Biochemist: The target is GrlR, a T3SS negative regulator from Starkeya sp. ORNL1.

Target sequence: MVLALGELVTNTMQNGLYVVRFETALGQGSGVVVVRDGSIGGGDTGTFYRGSYTIENRQATATITVGRYLPGWSVLGVEAATITLKGPVTWNSAALEGQGPGGIPFKCFLTLIP

Starting nanobody: QVQLVESGGGLVQAGDSLRLSCAASGLTSNIKAIGWFRQAPGREREFVASIYYRSGTTYGTDSVKGRFAISRDNAKNTMYLQMNSLKPEDTAVYYCAAFSGGGMIPEPDYWGQGTQVTVSS

Predicted complex (target, then binder):
Amino acid sequence: MVLALGELVTNTMQNGLYVVRFETALGQGSGVVVVRDGSIGGGDTGTFYRGSYTIENRQATATITVGRYLPGWSVLGVEAATITLKGPVTWNSAALEGQGPGGIPFKCFLTLIP
Amino acid sequence: QVQLVESGGGLVQAGDSLRLSCAASGLTSNIKAIGWFRQAPGREREFVASIYYRSGTTYGTDSVKGRFAISRDNAKNTMYLQMNSLKPEDTAVYYCAAFSGGGMIPEPDYWGQGTQVTVSS
Repeated sequence: MVLALGELVTNTMQNGLYVVRFETALGQGSGVVVVRDGSIGGGDTGTFYRGSYTIENRQATATITVGRYLPGWSVLGVEAATITLKGPVTWNSAALEGQGPGGIPFKCFLTLIP
Repeated sequence: QVQLVESGGGLVQAGDSLRLSCAASGLTSNIKAIGWFRQAPGREREFVASIYYRSGTTYGTDSVKGRFAISRDNAKNTMYLQMNSLKPEDTAVYYCAAFSGGGMIPEPDYWGQGTQVTVSS
């Protein structure tokens, strides 16, 4: 079966600005990230994200440092943490899941802002 | 304002069951989720299970899936952690916590004082 050329062969997300919507076991929120050539960076109110990703076989693996940039500490004792997220991607979207600090389940969805 | 009181801990043998309770008072409309955490000696506090207050959607960590179940009694503002098939690795102080929202690093607004669970082999 022959697939459309442009849809089949990309192992990268399109570079650009993405809305990220996330849900943890303990809360929900949204932020913005820049995705560029294997790098991810961005934030939300009070929290920054910085890291990298790879894509193999339409599956992304992202390693993201998440930390606070406003005064105050987490009561879980975490100033910044690195999390690994995995899941399917297309050229303009991703659905990733993993665990945050303390083993808290985490899901997120990235959608390219055109 | 919000107070969380855990109860139901104790000493049991491997394979036994326990039910922990988290009695909540003063919950406000901004509380979105209640969770159970545990801390074993010399280890960091870790997530066990949670329930979203309004929807009733639950989450649980992989190490307790199939053995622990979180539930709530809406009339009593009480959350329960049913712990079945207990293992010595489940030995810890168990805390409940209330959350009003979260960035990617959730921060509890309130903690209970904890209840000790000890599972002997």

Structural biologist: All the structures and binding effects here come from computation rather than measurement.

Biochemist: Numbering sequentially along each chain, what does Ile105Leu in the nanobody's CDR3 do?

Structural biologist: It gives a predicted gain and becomes the parent sequence. Isoleucine rests against target Val66 and Gly67. Leucine keeps both contacts, reaches target Arg68 and Pro101, and hydrogen-bonds to Arg68 through its backbone. Moving the side chain's branch outward probably improves the fit along this strand.

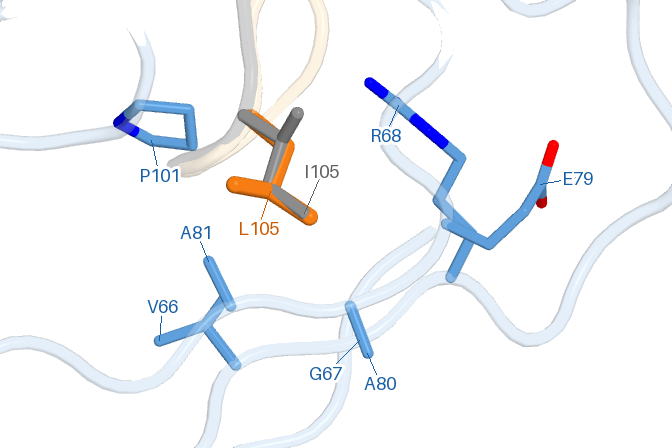
Ile105Leu near target Val66, Gly67, Arg68 and Pro101, with the old side chain gray, the new one orange and target residues blue. Throughout, dashed lines are the polar contacts of just the one model drawn; the discussion ignores those that don't recur across predictions.

Biochemist: What about Pro108Ala, further along CDR3?

Structural biologist: Predicted binding is about the same, so the parent sequence stays. Proline touches target Val75 and Leu76, while alanine has no lasting contact. Those loop contacts appear dispensable.

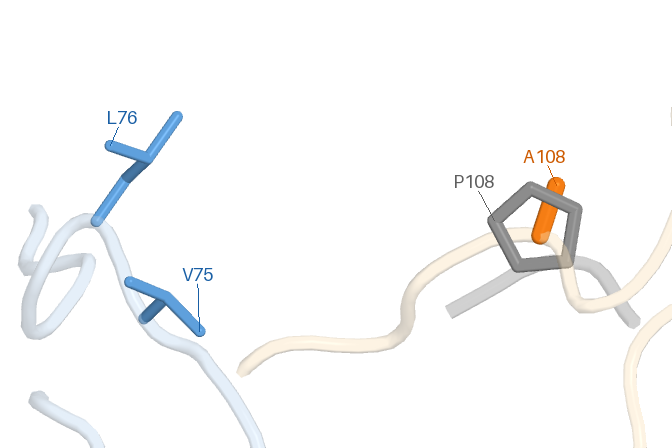
Pro108Ala beside target Val75 and Leu76.

Biochemist: How does Leu105Asp fare?

Structural biologist: It is far less likely to bind, by the model, and is dropped. No reliable pose emerges, but putting a short, charged side chain where leucine meets target Val66 and Pro101 plausibly sacrifices hydrophobic packing, even with the target's positive Arg68 nearby.

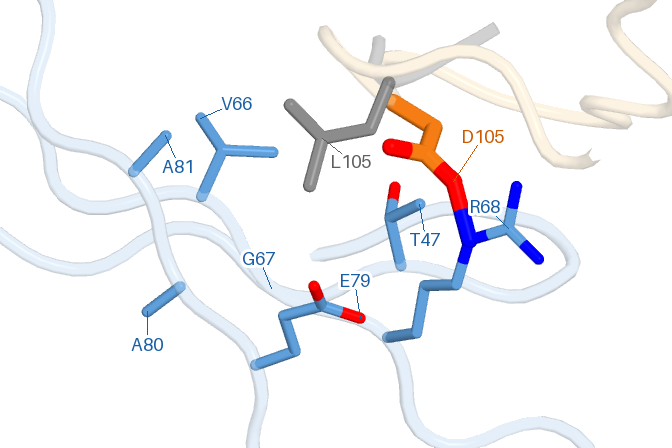
Leu105Asp with target Val66, Arg68 and Glu79.

Biochemist: And Ser50Ala in CDR2?

Structural biologist: A large predicted loss rules it out. Serine hydrogen-bonds to the backbone of target Ala25, and alanine lacks the hydroxyl to do so. That suggests the bond matters, although the variant cannot be placed with confidence.

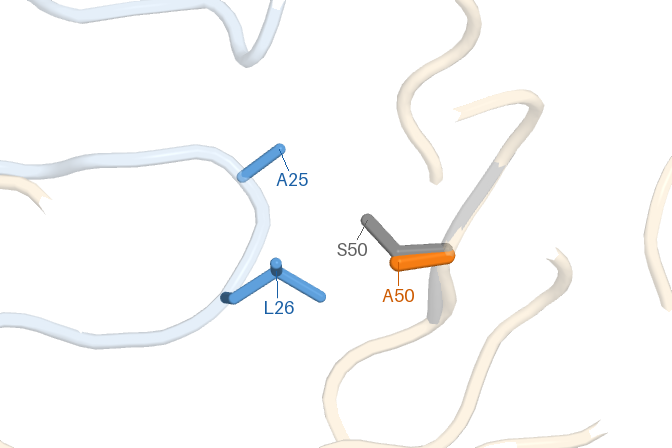
Ser50Ala laid onto the parent's pose, near target Ala25 and Leu26.

Biochemist: What happens with Leu105Val?

Structural biologist: The result is a predicted loss, so leucine stays. Valine keeps the contacts with target Val66 and Arg68, including the backbone hydrogen bond, but loses Gly67 and Pro101, and some contacts elsewhere disappear. It is hydrophobic but seems too short to fill the site.

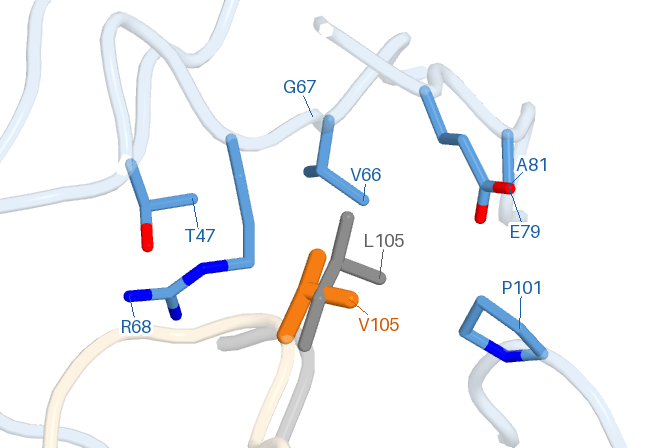
Leu105Val among target Val66, Gly67, Arg68 and Pro101.

Biochemist: How about Ser50Met?

Structural biologist: The model makes this variant much less likely to bind, and it is discarded. It has no dependable pose. Methionine cannot reproduce serine's hydroxyl bond to target Ala25, and hydrophobic bulk is apparently no substitute.

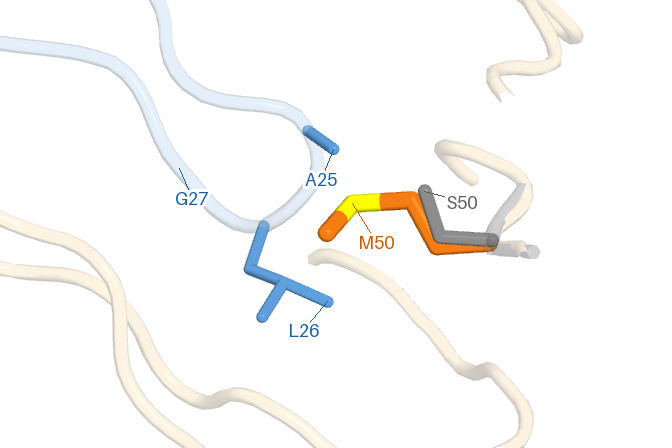
Ser50Met overlaid on the parent's pose, beside target Ala25, Leu26 and Gly27.

Biochemist: What comes of Lys32Ser + Glu107Asp + Asp109Gly, spanning CDR1 and CDR3?

Structural biologist: Together they bring a predicted gain, and all three enter the parent sequence. Binder Lys32 has no stable contact, whereas serine hydrogen-bonds to the backbone of target Leu26. The shorter Asp107 keeps glutamate's salt bridge to target Arg68 but gives up its bonds to Ser74 and Val75. Binder position 109 has no steady partner either way.

Elsewhere, the backbones of binder Met104 and Pro106 gain bonds to target Asp44 and Arg68, respectively, while binder Tyr59 loses its bond to target Glu23. No single change can take the credit.

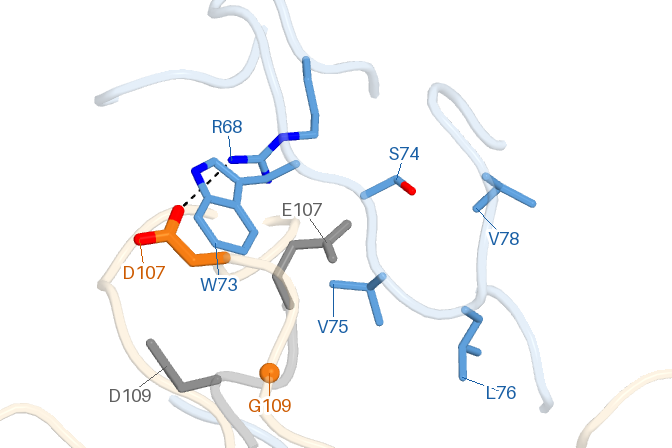
Glu107Asp + Asp109Gly near target Arg68, Trp73, Ser74 and Val75.

Biochemist: And Ser32Ile + Ser50Ile + Pro106Tyr, one in each CDR?

Structural biologist: That is a large predicted loss, and none is kept. The isoleucines remove the hydroxyls that bond to the target backbone at Leu26 and Ala25, and tyrosine replaces a compact proline lying against target Leu26. There is no trustworthy pose, though the earlier variants suggest that losing binder Ser50 could be enough.

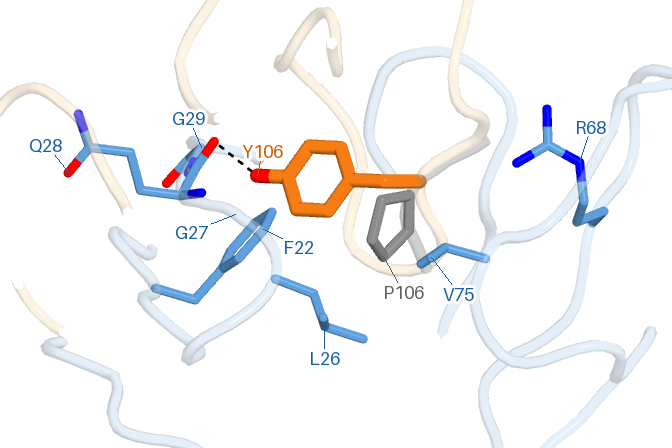
Pro106Tyr with target Phe22, Leu26, Arg68 and Val75.

Biochemist: What does Tyr52Leu do in CDR2?

Structural biologist: It makes little predicted difference, and the parent sequence keeps tyrosine. The hydrogen bonds to the backbone of target Thr24 and Gly27 go, but leucine nestles against target Glu23, Leu26 and Gly27. Binder Tyr59 also regains its bond to target Glu23 and touches Pro105, so the new contacts may offset the lost ones.

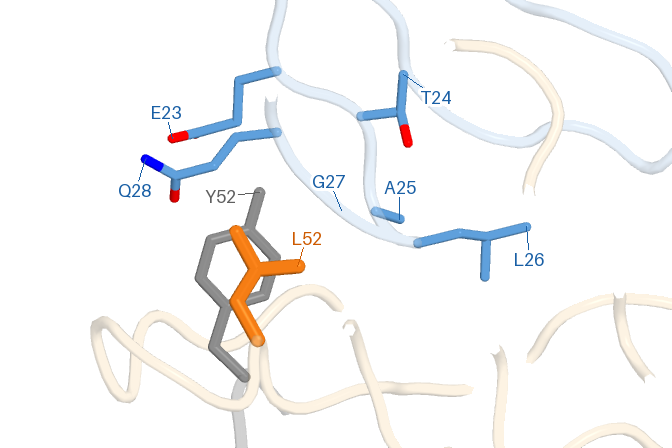
Tyr52Leu along the target stretch from Glu23 to Gln28.

Biochemist: How does Ser50Gln + Tyr52Phe + Phe99Tyr compare?

Structural biologist: By the model, binding is far less likely, so the variant is set aside. It removes the CDR2 hydroxyls that bond to target Thr24, Ala25 and Gly27, and adds one to a CDR3 ring touching target Leu26. No convincing pose forms. Replacing binder Ser50 is again a suspect, but the effects cannot be separated.

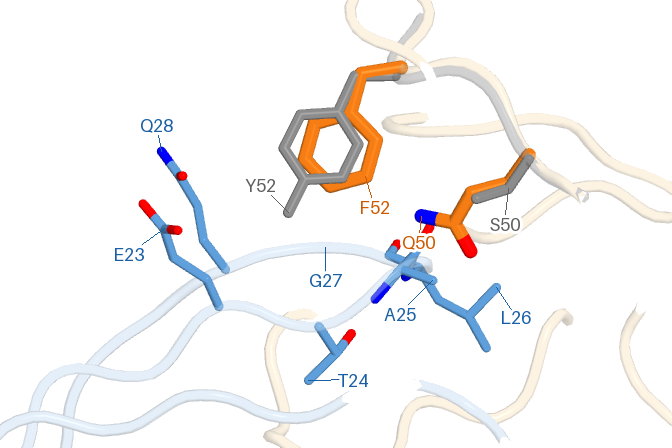
Ser50Gln + Tyr52Phe laid onto the parent's pose, with target Thr24, Ala25 and Gly27.

Biochemist: What about Tyr59Leu in CDR2?

Structural biologist: It causes a large predicted loss, so tyrosine remains. In this parent the ring simply leans on target Ala25, and the variant has no reliable placement. That modest contact does not explain the size of the loss.

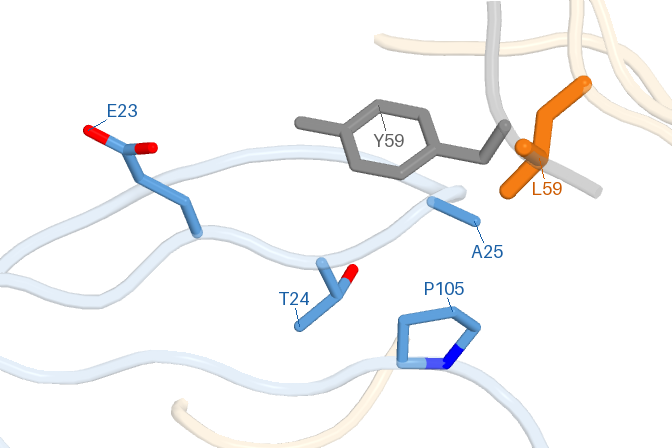
Tyr59Leu near target Glu23, Thr24, Ala25 and Pro105.

Biochemist: And Met104Ile + Leu105Lys + Pro106Phe in CDR3?

Structural biologist: This variant is less likely to bind, by the model, and is not adopted. Like methionine, isoleucine contacts target Phe22, Tyr49, Val66 and Phe106, but the backbone bond to Asp44 goes. Phenylalanine trades proline's contacts with target Leu26 and Arg68 for a broad patch including Val66, Ile83 and Ile104. Lysine loses leucine's packing and brings a positive charge close to target Arg68. That repulsion may help outweigh the added packing.

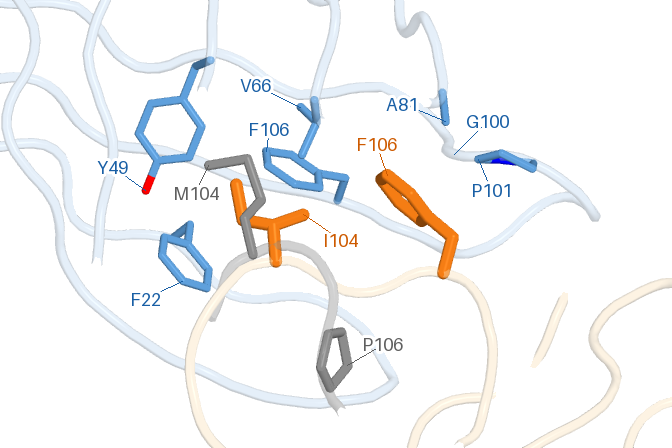
Met104Ile + Pro106Phe among target Phe22, Tyr49, Val66 and Phe106.

Biochemist: What is the effect of Pro108Glu?

Structural biologist: A large predicted gain makes it the new parent sequence. Proline here touches target Ser74, while glutamate only grazes Trp73. Binder Asp107 gains a backbone-to-backbone bond with target Trp73, and binder Tyr52 and Tyr59 reach target Gln28 and Pro105, respectively, although binder Pro106 loses its bond to target Arg68.

Removing proline may let the loop settle differently. However, alanine is neutral in an earlier parent, so glutamate itself or the surrounding changes probably matter too. Its own contacts do not explain the gain.

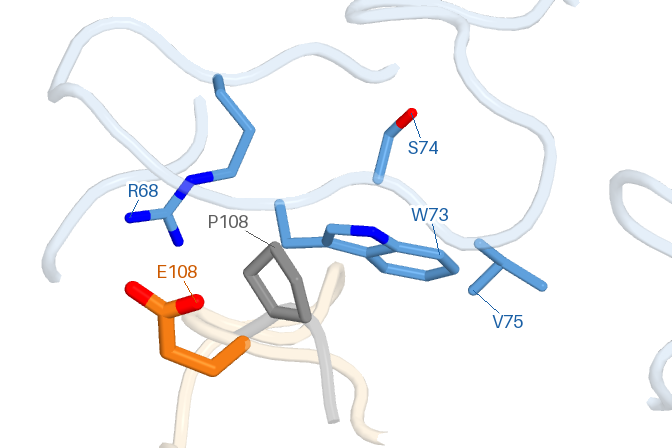
Pro108Glu beside target Arg68, Trp73, Ser74 and Val75.

Biochemist: What happens with Tyr52Gln + Phe99Val + Gly102Lys?

Structural biologist: They produce a predicted loss, leaving the parent sequence in place. Glutamine keeps the bond to target Thr24 but not the one to Gly27. Valine still touches target Leu26 but exchanges Trp73 for Val75, and lysine reaches target Thr45 from a CDR3 position that previously made little contact. Binder Asp107 also loses its bond to target Trp73, so a looser hold on that loop may contribute.

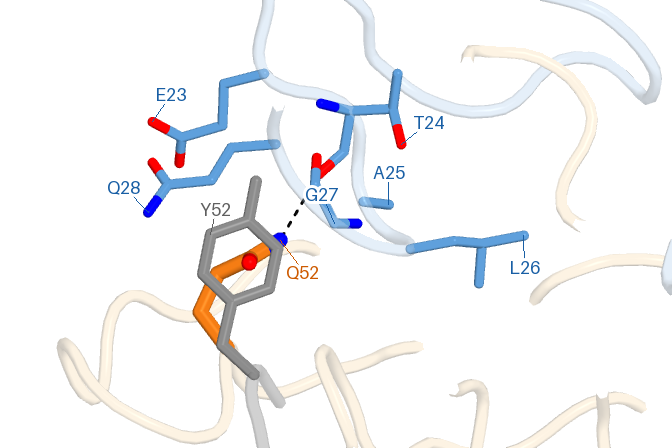
Tyr52Gln near target Thr24, Gly27 and Gln28.

Biochemist: And Tyr52Phe alone?

Structural biologist: The model finds it less likely to bind, so tyrosine stays. The ring keeps target Gly27 and Gln28 and adds Glu23 and Ala25, but cannot hydrogen-bond to the target backbone. Leucine loses those bonds without penalty in the previous parent, so the hydroxyl seems useful on this ring without being essential at the position.

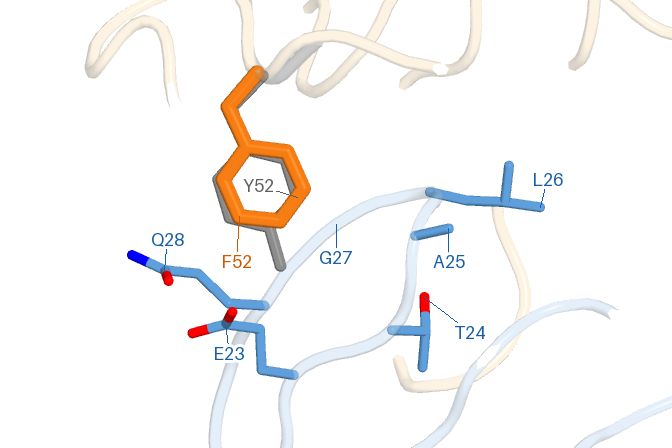
Tyr52Phe with target Glu23, Ala25, Gly27 and Gln28.

Biochemist: How does Phe99Leu + Gly103Leu + Pro106Lys in CDR3 turn out?

Structural biologist: The predicted loss is large, and nothing carries forward. In the parent, binder Phe99 and Pro106 both touch target Leu26, while binder Gly103 skims target Phe22, Asp44, Thr45 and Thr47. Disturbed packing or crowding at the glycine could be responsible, but there is no credible pose to judge from.

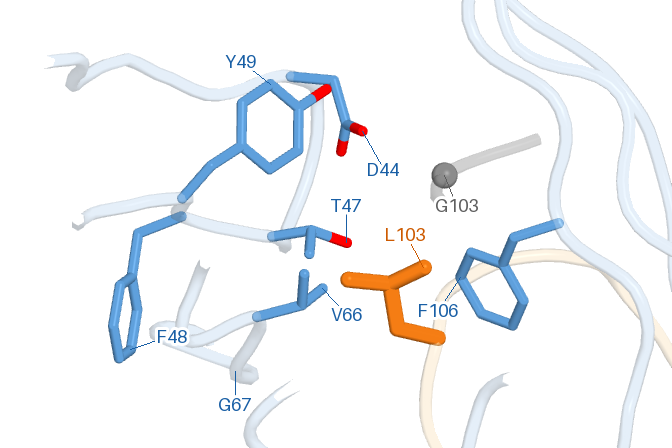
Gly103Leu overlaid on the parent's pose, near target Asp44, Thr47 and Tyr49.

Biochemist: What about Gly103Tyr + Met104Phe + Gly109Phe?

Structural biologist: It is much less likely to bind, by the model, and is rejected. Tyrosine takes over methionine's site on target Phe22, Tyr49, Val66 and Phe106, leaving binder Phe104 with only Val66 and no bond to target Asp44. Binder Phe109 finds no steady partner where glycine brushes target Trp73, and binder Asp107 and Trp111 both lose that tryptophan. The added bulk seems to shift CDR3.

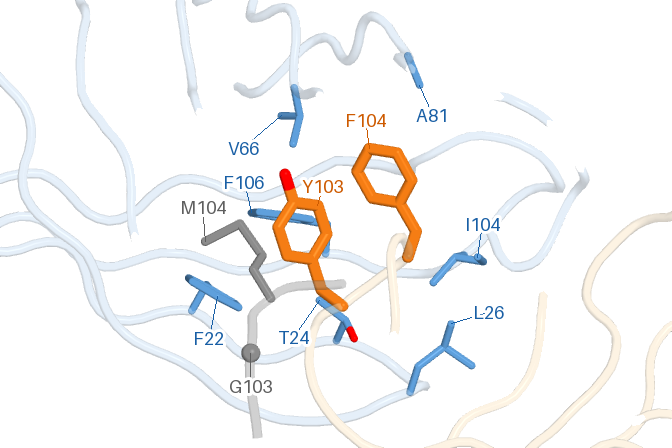
Gly103Tyr + Met104Phe, with the old binder laid onto the new pose, near target Phe22, Thr24, Val66 and Phe106.

Biochemist: Which design is best overall?

Structural biologist: The one carrying Lys32Ser + Ile105Leu + Glu107Asp + Pro108Glu + Asp109Gly, a large predicted gain over the start with a confidently modelled interface.

Final nanobody: QVQLVESGGGLVQAGDSLRLSCAASGLTSNISAIGWFRQAPGREREFVASIYYRSGTTYGTDSVKGRFAISRDNAKNTMYLQMNSLKPEDTAVYYCAAFSGGGMLPDEGYWGQGTQVTVSS

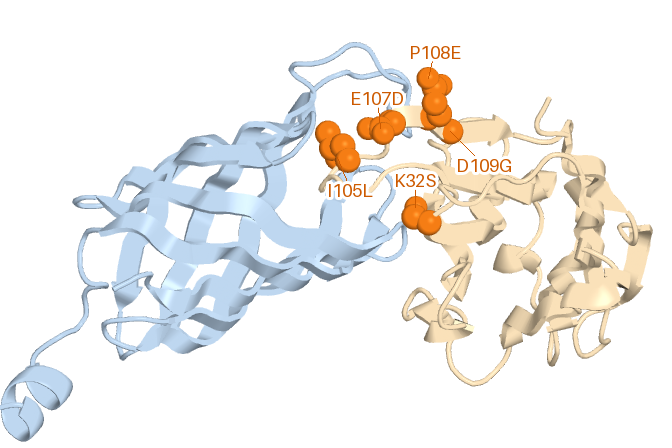
The final complex, with the target pale blue, the binder pale orange and side chains that differ from the start as orange spheres.

Biochemist: So what does this target want from a binder?

Structural biologist: The predictions favor hydroxyls that bond to the target backbone from Thr24 to Gly27, supplied by binder Ser32, Ser50 and Tyr52. The case is strongest for Ser50, while position 52 tolerates leucine in one parent. Binder Phe37, Phe47, Tyr59 and Phe99 provide aromatic packing around target Ala25 and Leu26.

In CDR3, they favor Met104 on the target's hydrophobic Phe22, Tyr49, Val66 and Phe106 patch, leucine at 105 along target Val66 to Arg68, and an acid at 107 paired with that arginine. Glutamate is preferred to proline at binder 108, perhaps helping the neighboring backbone meet target Trp73.

They argue against replacing binder Ser50, putting leucine at 59 or phenylalanine at 52, and making 105 shorter or charged. Bulk at binder 103 and replacements for Pro106 also look unfavorable, though that evidence comes only from combined changes.